The target is a putative secreted protein from Edaphobacter aggregans, and the sequence shown may be one domain of it.

Target sequence: MIELDEAAAGRPVTMQVGERVRITLPENRTTGYRWQVGGDCAGILAVEDDEAKPGSGVPGAGGERVWVFAAKAEGRCELRFESVRAWEKSSTGKTASFPVAVMKG

Starting binder, a 69-residue minibinder: NKIEELILKFIREKLDNVEGYGFYYLYYLIKKIYKEVQSSKKFSKEFKEKMKLIYEESKEEYEILLKNQ

This is the structural model for those sequences.
Amino acid sequence: MIELDEAAAGRPVTMQVGERVRITLPENRTTGYRWQVGGDCAGILAVEDDEAKPGSGVPGAGGERVWVFAAKAEGRCELRFESVRAWEKSSTGKTASFPVAVMKG
Amino acid sequence: NKIEELILKFIREKLDNVEGYGFYYLYYLIKKIYKEVQSSKKFSKEFKEKMKLIYEESKEEYEILLKNQ
């Protein structure tokens, strides 16, 4: 299992078909900002898990959002994360991008 | 609709500035606004959908925080 956090954003990651990556990003849900996943990885990576983990349990202290992706097919793509309020047209939140190369192995 | 925009501006400002346990108070305020909006015919379908998202997300977070205390 490959492990990535916010500090790894922008750096290419290489995977083999059948490998998984866990991506952990900070998320303070009390502000209404939630991470949304985009990019062009459909057909190359599949979402296996998407979980919000509270931090200290104190409101406003923030927590983490965790995804697990499985590499399904050879190819290159980019996972793009955008922190947005679903009820607003434009985002003023953070972004994080992970370039991915999947090799057949 | 001007009133819809004022309500969203109010909620946005509160969410931008909420700290600590103030979120519990904010959730109950959002719940009250949501219920009043849904029961009124003067609000647009689009606005009611936005309020439902705001309410449901806030409720989900409120429940998570309660379980982890």

Every structure, contact and binding outcome below was computed by a predictive model and none was measured, so whether any of these designs really binds is unknown.

## Candidate 1: Leu53Lys

Leu53 sat on the binder's third helix, where its nonpolar side chain packed against the target's Ala86, next door to the target's Trp87. The substitution put a long, positively charged side chain in its place.

Carrying Leu53Lys, the binder was predicted to bind about as well as the starting design, which remained the best design so far. Lys53 still packed against the target's Ala86. A likely reason is that lysine, though charged at its tip, has a long hydrocarbon stem that can cover a small nonpolar neighbor much as leucine does.

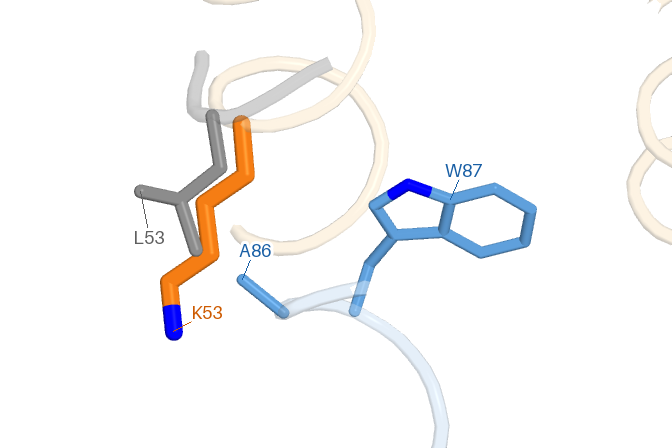
Leu53Lys beside the target's Ala86 and Trp87, with the old side chain in gray, the new one in orange and the target's residues in blue. Dashes in these pictures mark polar contacts in a single prediction; the text counts only contacts that most of the models share.

## Candidate 2: Glu61Asp

Glu61, also on the third helix, packed against the target's Arg29 and Thr30 and formed a salt bridge, a pairing of opposite charges, with Arg29. The substitution kept the negative charge on a side chain one carbon shorter.

According to the prediction, the Glu61Asp variant bound the target about as well as the best design so far, which was retained. Asp61 kept its contact and salt bridge with the target's Arg29 and gained a second salt bridge with Arg34, while its packing on Thr30 was lost. Keeping the charge probably kept the main attraction to the arginines.

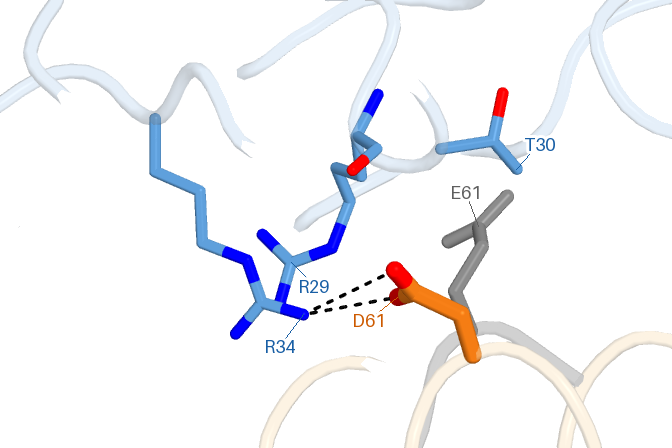
Glu61Asp near the target's Arg29, Thr30 and Arg34.

## Candidate 3: Leu65Tyr

Leu65, near the end of the third helix, packed against the target's Pro59, a nonpolar residue in a loop. Tyrosine is bulkier, aromatic and carries a polar hydroxyl group.

When Leu65Tyr was introduced, the predicted complex with the target was far weaker, and the substitution was dropped. The model no longer placed the binder with confidence, so there were no new contacts to compare. The added size or the hydroxyl may have been poorly tolerated at this spot, but the contacts cannot say which.

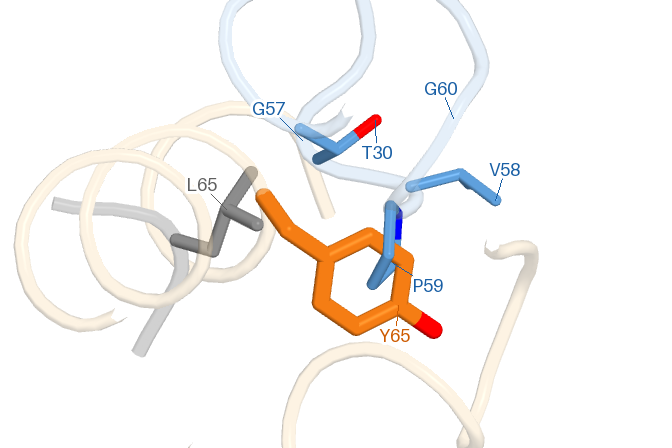
Leu65Tyr, laid onto the earlier design's pose, near the target's Thr30, Gly57, Val58, Pro59 and Gly60.

## Candidate 4: Arg12Tyr

Arg12, on the first helix, had a mixed setting. It packed against the target's Glu88 and formed a salt bridge with it, but it also lay close to the target's Arg85, which has the same charge. The substitution removed the positive charge and brought in an aromatic ring.

By the prediction, Arg12Tyr seemed to hurt binding badly, and the best design so far stood unchanged. No reliable placement of this variant emerged. One plausible reason is the lost attraction to Glu88, which may have outweighed any relief from the repulsion by Arg85.

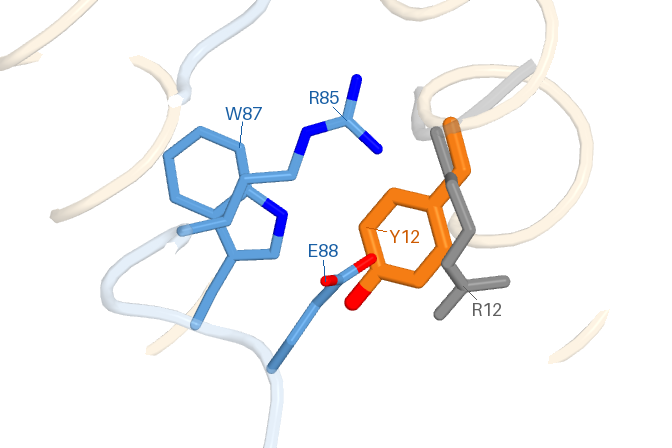
Arg12Tyr near the target's Arg85, Trp87 and Glu88.

## Candidate 5: Ile54Val

Ile54, on the third helix, packed against the target's Trp87, a large aromatic residue that several binder side chains shared. Valine has the same branched, nonpolar character with one carbon fewer.

Ile54Val could be called neutral for predicted binding, and it was not carried forward. Val54 still packed against the target's Trp87. The small loss of bulk probably mattered little because the side chain stayed nonpolar and similar in shape.

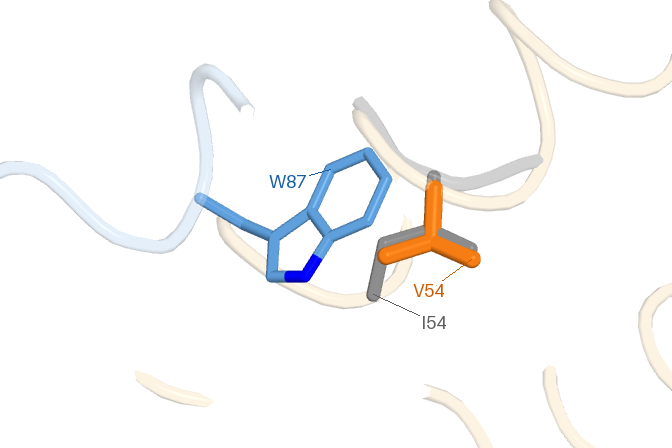
Ile54Val against the target's Trp87.

## Candidate 6: Leu53Ala

This candidate returned to Leu53, which packed against the target's Ala86. Here the replacement was alanine, still nonpolar but cut back to a single methyl group.

Carrying Leu53Ala, the binder was predicted to bind far worse than the best design so far, which was kept. The model gave no dependable pose from which to read contacts. Set beside the lysine variant at the same position, the result suggests that side-chain length mattered more here than being purely nonpolar.

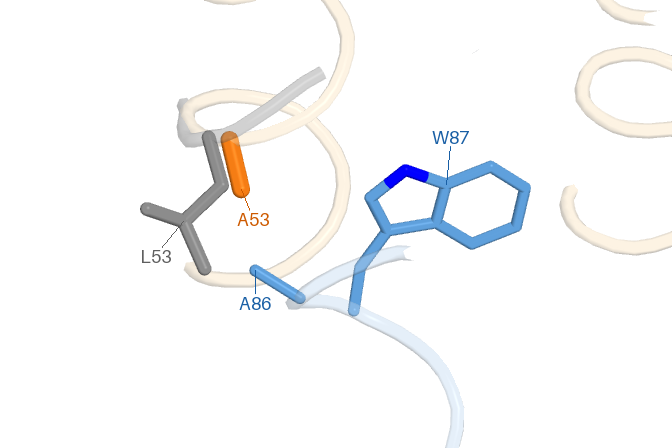
Leu53Ala, laid onto the earlier design's pose, near the target's Ala86 and Trp87.

## Candidate 7: Gln69Met

Gln69 was the binder's last residue, in the loose tail after the third helix, and it made no steady contact with the target. Methionine is of similar length but nonpolar.

According to the prediction, the Gln69Met variant bound the target about as well as the best design so far, and the tail was left as it was. Met69 made no steady contact either. A residue that does not reach the target has little direct means of changing the interface, whatever its chemistry.

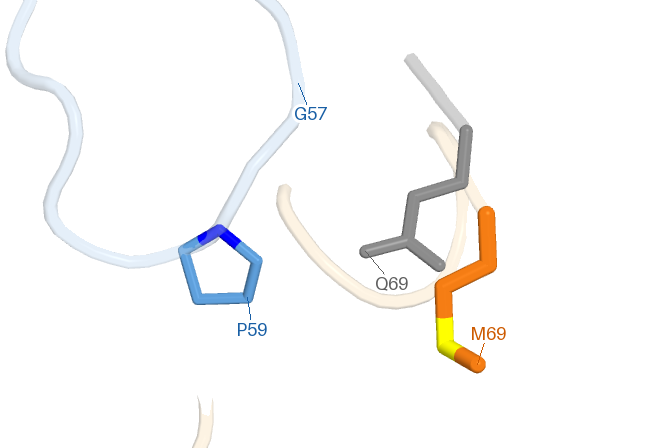
Gln69Met at the binder's tail, with the target's Gly57 and Pro59.

## Candidate 8: Glu61Gly

Glu61 was still in place in the best design so far, packed on the target's Arg29 and Thr30 and paired by charge with Arg29. Glycine removed the side chain altogether.

When Glu61Gly was introduced, the predicted complex with the target was far weaker, and Glu61 was retained. The binder could not be placed with confidence. Glycine offers nothing to meet the arginine, and it also tends to loosen a helix; either effect, or both, could lie behind the loss.

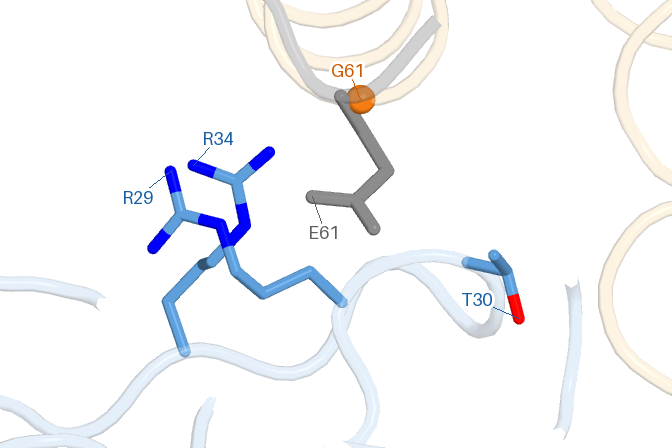
Glu61Gly, laid onto the earlier design's pose, near the target's Arg29, Thr30 and Arg34.

## Candidate 9: Ile54Phe

At position 54 the best design so far still had isoleucine packed against the target's Trp87. Phenylalanine kept the nonpolar character but added a bulky ring.

By the prediction, Ile54Phe seemed to hurt binding badly, and Ile54 stayed. No trustworthy pose was obtained, so the clash or shift that might explain it cannot be seen. Since the slightly smaller valine was tolerated here, excess size is the likeliest problem.

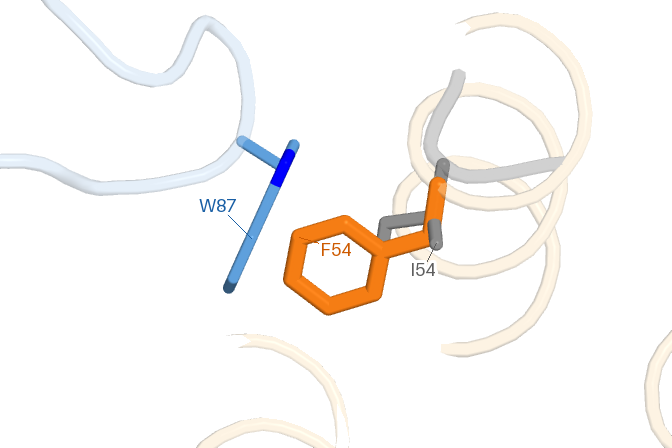
Ile54Phe, laid onto the earlier design's pose, against the target's Trp87.

## Candidate 10: Ile64Phe

Ile64, further along the third helix, packed against the target's Pro54. The substitution was again isoleucine to phenylalanine, now facing a different part of the target.

Ile64Phe could be called a winner for predicted binding, and it became the new best design so far. Phe64 kept the contact with the target's Pro54 and also packed against Ala52 and Lys53. The larger aromatic side chain probably helped by covering more of the target's surface.

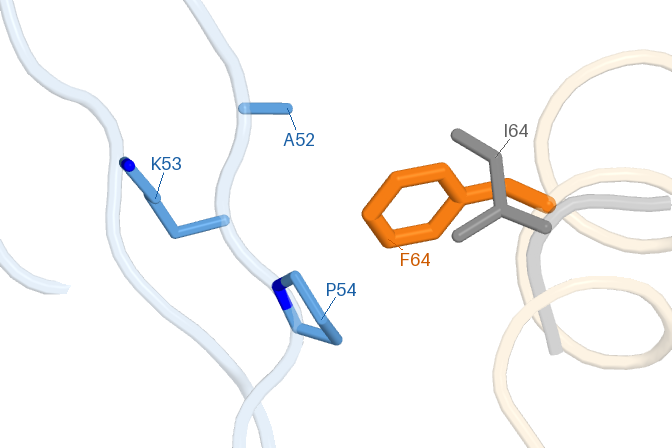
Ile64Phe near the target's Ala52, Lys53 and Pro54.

## Candidate 11: Leu15Ser

Leu15, on the first helix, packed against the target's Thr31 and Trp87. Serine is both smaller and polar.

Carrying Leu15Ser, the binder was predicted to bind worse than the best design so far, so Leu15 was kept. Ser15 made only faint contact with the target's Thr30, Thr31, Arg85 and Trp87. Nearby, the binder's Ile11 and Arg12 now packed against Trp87, while Leu8 no longer did. The likely cause is the loss of a nonpolar side chain beside the tryptophan, which the neighbors did not fully make up for.

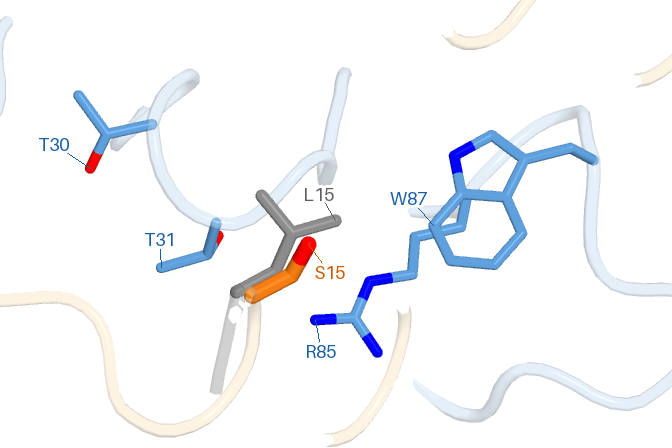
Leu15Ser near the target's Thr30, Thr31, Arg85 and Trp87.

## Candidate 12: Glu57Val

Glu57, on the third helix, packed against the target's Arg34, and its backbone formed a hydrogen bond to that same residue. Valine gave up the negative charge for a compact nonpolar side chain.

According to the prediction, the Glu57Val variant bound the target better than the best design so far, and it took over that place. Val57 packed against the target's Gly32 and Trp87, and the backbone hydrogen bond to Arg34 survived. Elsewhere, the binder's Phe64 gained contact with the target's Arg29, and Leu8 lost its contact with Trp87. Nonpolar contact with the tryptophan probably repaid the lost charge.

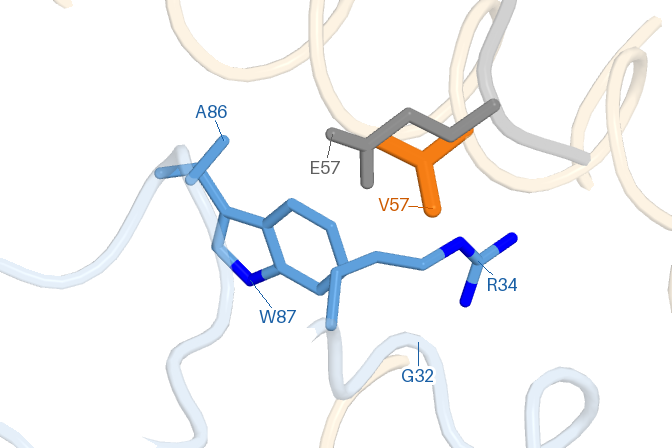
Glu57Val near the target's Gly32, Arg34, Ala86 and Trp87.

## Candidate 13: Glu60Val

Glu60 neighbored the previous position's group on the third helix. In the starting design it formed salt bridges with the target's Arg29 and Arg34, but in the best design so far it made only light contact with Arg29. The substitution was once more glutamate to valine.

When Glu60Val was introduced, the predicted complex with the target was weaker, and Glu60 was retained. Val60 touched the target's Arg29 just as lightly, and the binder's Phe64 lost its packing on that arginine. Removing a negative charge close to a positively charged residue is the likeliest reason.

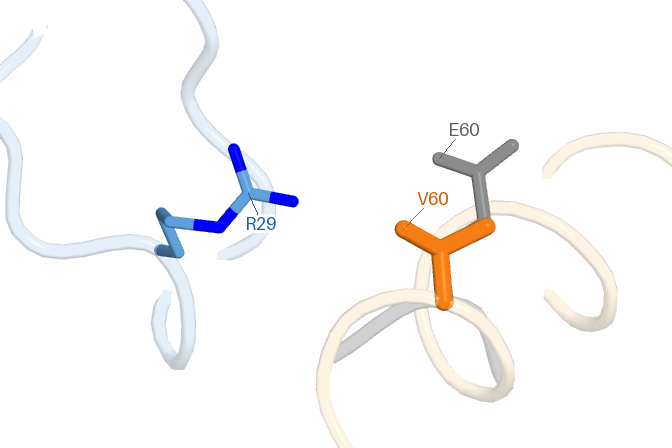
Glu60Val near the target's Arg29.

## Candidate 14: Phe64Pro

Phe64, brought in earlier, now packed against the target's Arg29, Ala52 and Pro54. Proline is smaller, not aromatic, and fits poorly within a helix.

By the prediction, Phe64Pro seemed to hurt binding badly, and Phe64 stayed. Pro64 made no steady contact with the target. The damage spread: the binder's Val18 lost its packing on Thr30, and Val57 lost both its contact with Gly32 and its backbone hydrogen bond to Arg34. Disruption of the helix, together with the lost aromatic side chain, would fit this pattern.

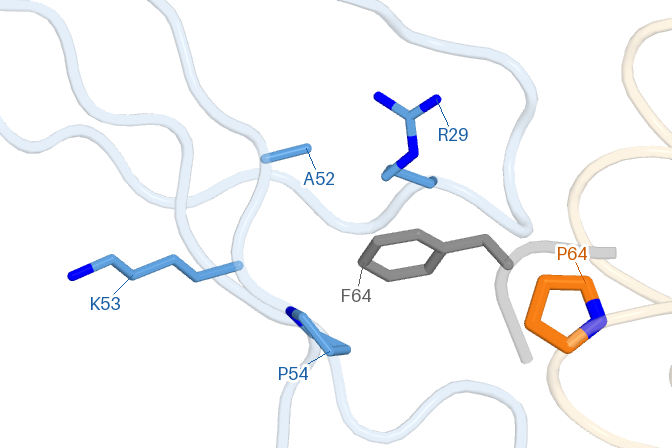
Phe64Pro near the target's Arg29, Ala52, Lys53 and Pro54.

## Candidate 15: Val18Gln

Val18 lay in the loop between the binder's first and second helices and packed against the target's Thr30. Glutamine is longer and polar.

Val18Gln could be called neutral for predicted binding, and Val18 was kept. Gln18 made only slight contact with the target's Thr30. The packing it replaced was apparently a minor contribution, since weakening it carried no clear cost.

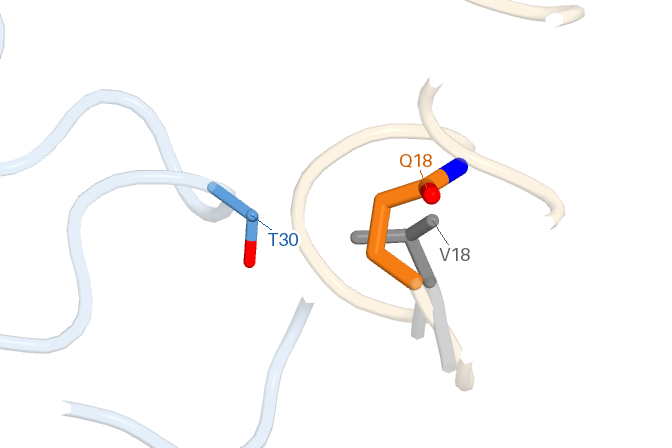
Val18Gln near the target's Thr30.

## Candidate 16: Glu61Ser

Glu61 still packed against the target's Arg29 and Thr30 and formed its salt bridge with Arg29. Serine is small and uncharged, but its side chain can form hydrogen bonds.

Carrying Glu61Ser, the binder was predicted to bind better than the best design so far, and it became the new best. The side chain of Ser61 formed hydrogen bonds to the backbone of the target's Arg29 and to Arg34. These polar contacts may have made up for the lost charge, though why they should surpass a salt bridge is not clear from the contacts.

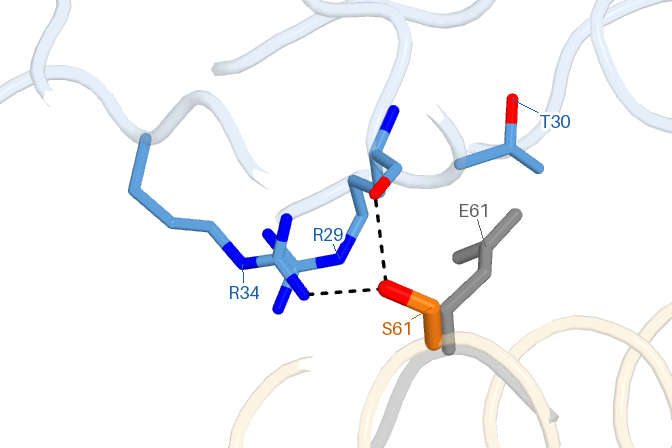
Glu61Ser near the target's Arg29, Thr30 and Arg34.

## Candidate 17: Leu15Gln

Leu15 again packed against the target's Thr31 and Trp87. Glutamine is close to leucine in size but polar.

According to the prediction, the Leu15Gln variant bound the target far worse than the best design so far, which was left unchanged. Gln15 held on to the target's Thr31 but lost Trp87. The binder's Arg12 regained its salt bridge with Glu88 and its closeness to the like-charged Arg85, and Phe23 packed on Pro59, while Val57 lost Gly32. With size nearly matched, the loss of nonpolar character beside the tryptophan is the likeliest cause.

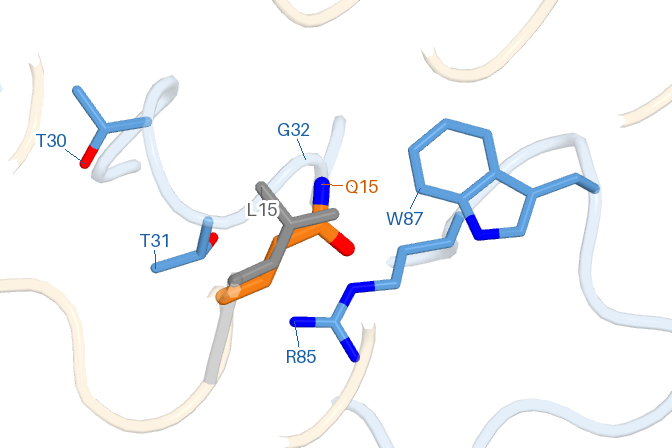
Leu15Gln near the target's Thr30, Thr31, Gly32, Arg85 and Trp87.

## The best design overall

The best design carried Ile64Phe, Glu57Val and Glu61Ser together, and it was predicted to bind far better than the starting design.

Final binder: NKIEELILKFIREKLDNVEGYGFYYLYYLIKKIYKEVQSSKKFSKEFKEKMKLIYEVSKESYEFLLKNQ

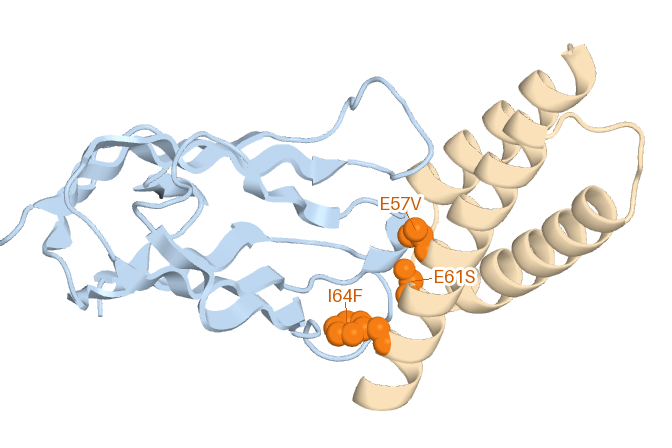
The whole final complex, with the target in pale blue, the binder in pale orange and the side chains that differ from the start shown as orange spheres.

## What this target wants from a binder

The predictions favor a nonpolar cluster around the target's Trp87. Position 15 should stay nonpolar, since both polar replacements were costly. Position 54 favors a branched side chain of modest size, and phenylalanine is best avoided. Position 53 needs length, which leucine or lysine supplies and alanine does not. Position 57 favored valine over glutamate.

Around the target's Arg29 and Arg34, the predictions favor side chains that can answer charge or form hydrogen bonds. At position 61, aspartate matched glutamate and serine did better, although serine was tried in a later design; glycine should be avoided. Position 60 is better left as glutamate than changed to valine.

Near the target's Ala52, Lys53 and Pro54, position 64 favors a large aromatic side chain, and proline should be avoided. Beside Pro59, leucine at position 65 is preferred to tyrosine. Arginine at position 12 is preferred to tyrosine, although its contacts shifted between designs. Positions 18 and 69 tolerated the single change tried at each, so they offer freedom more than leverage. The binder's Asp16 kept its salt bridge with the target's Arg85 in the final design; it was never varied, so its importance remains untested.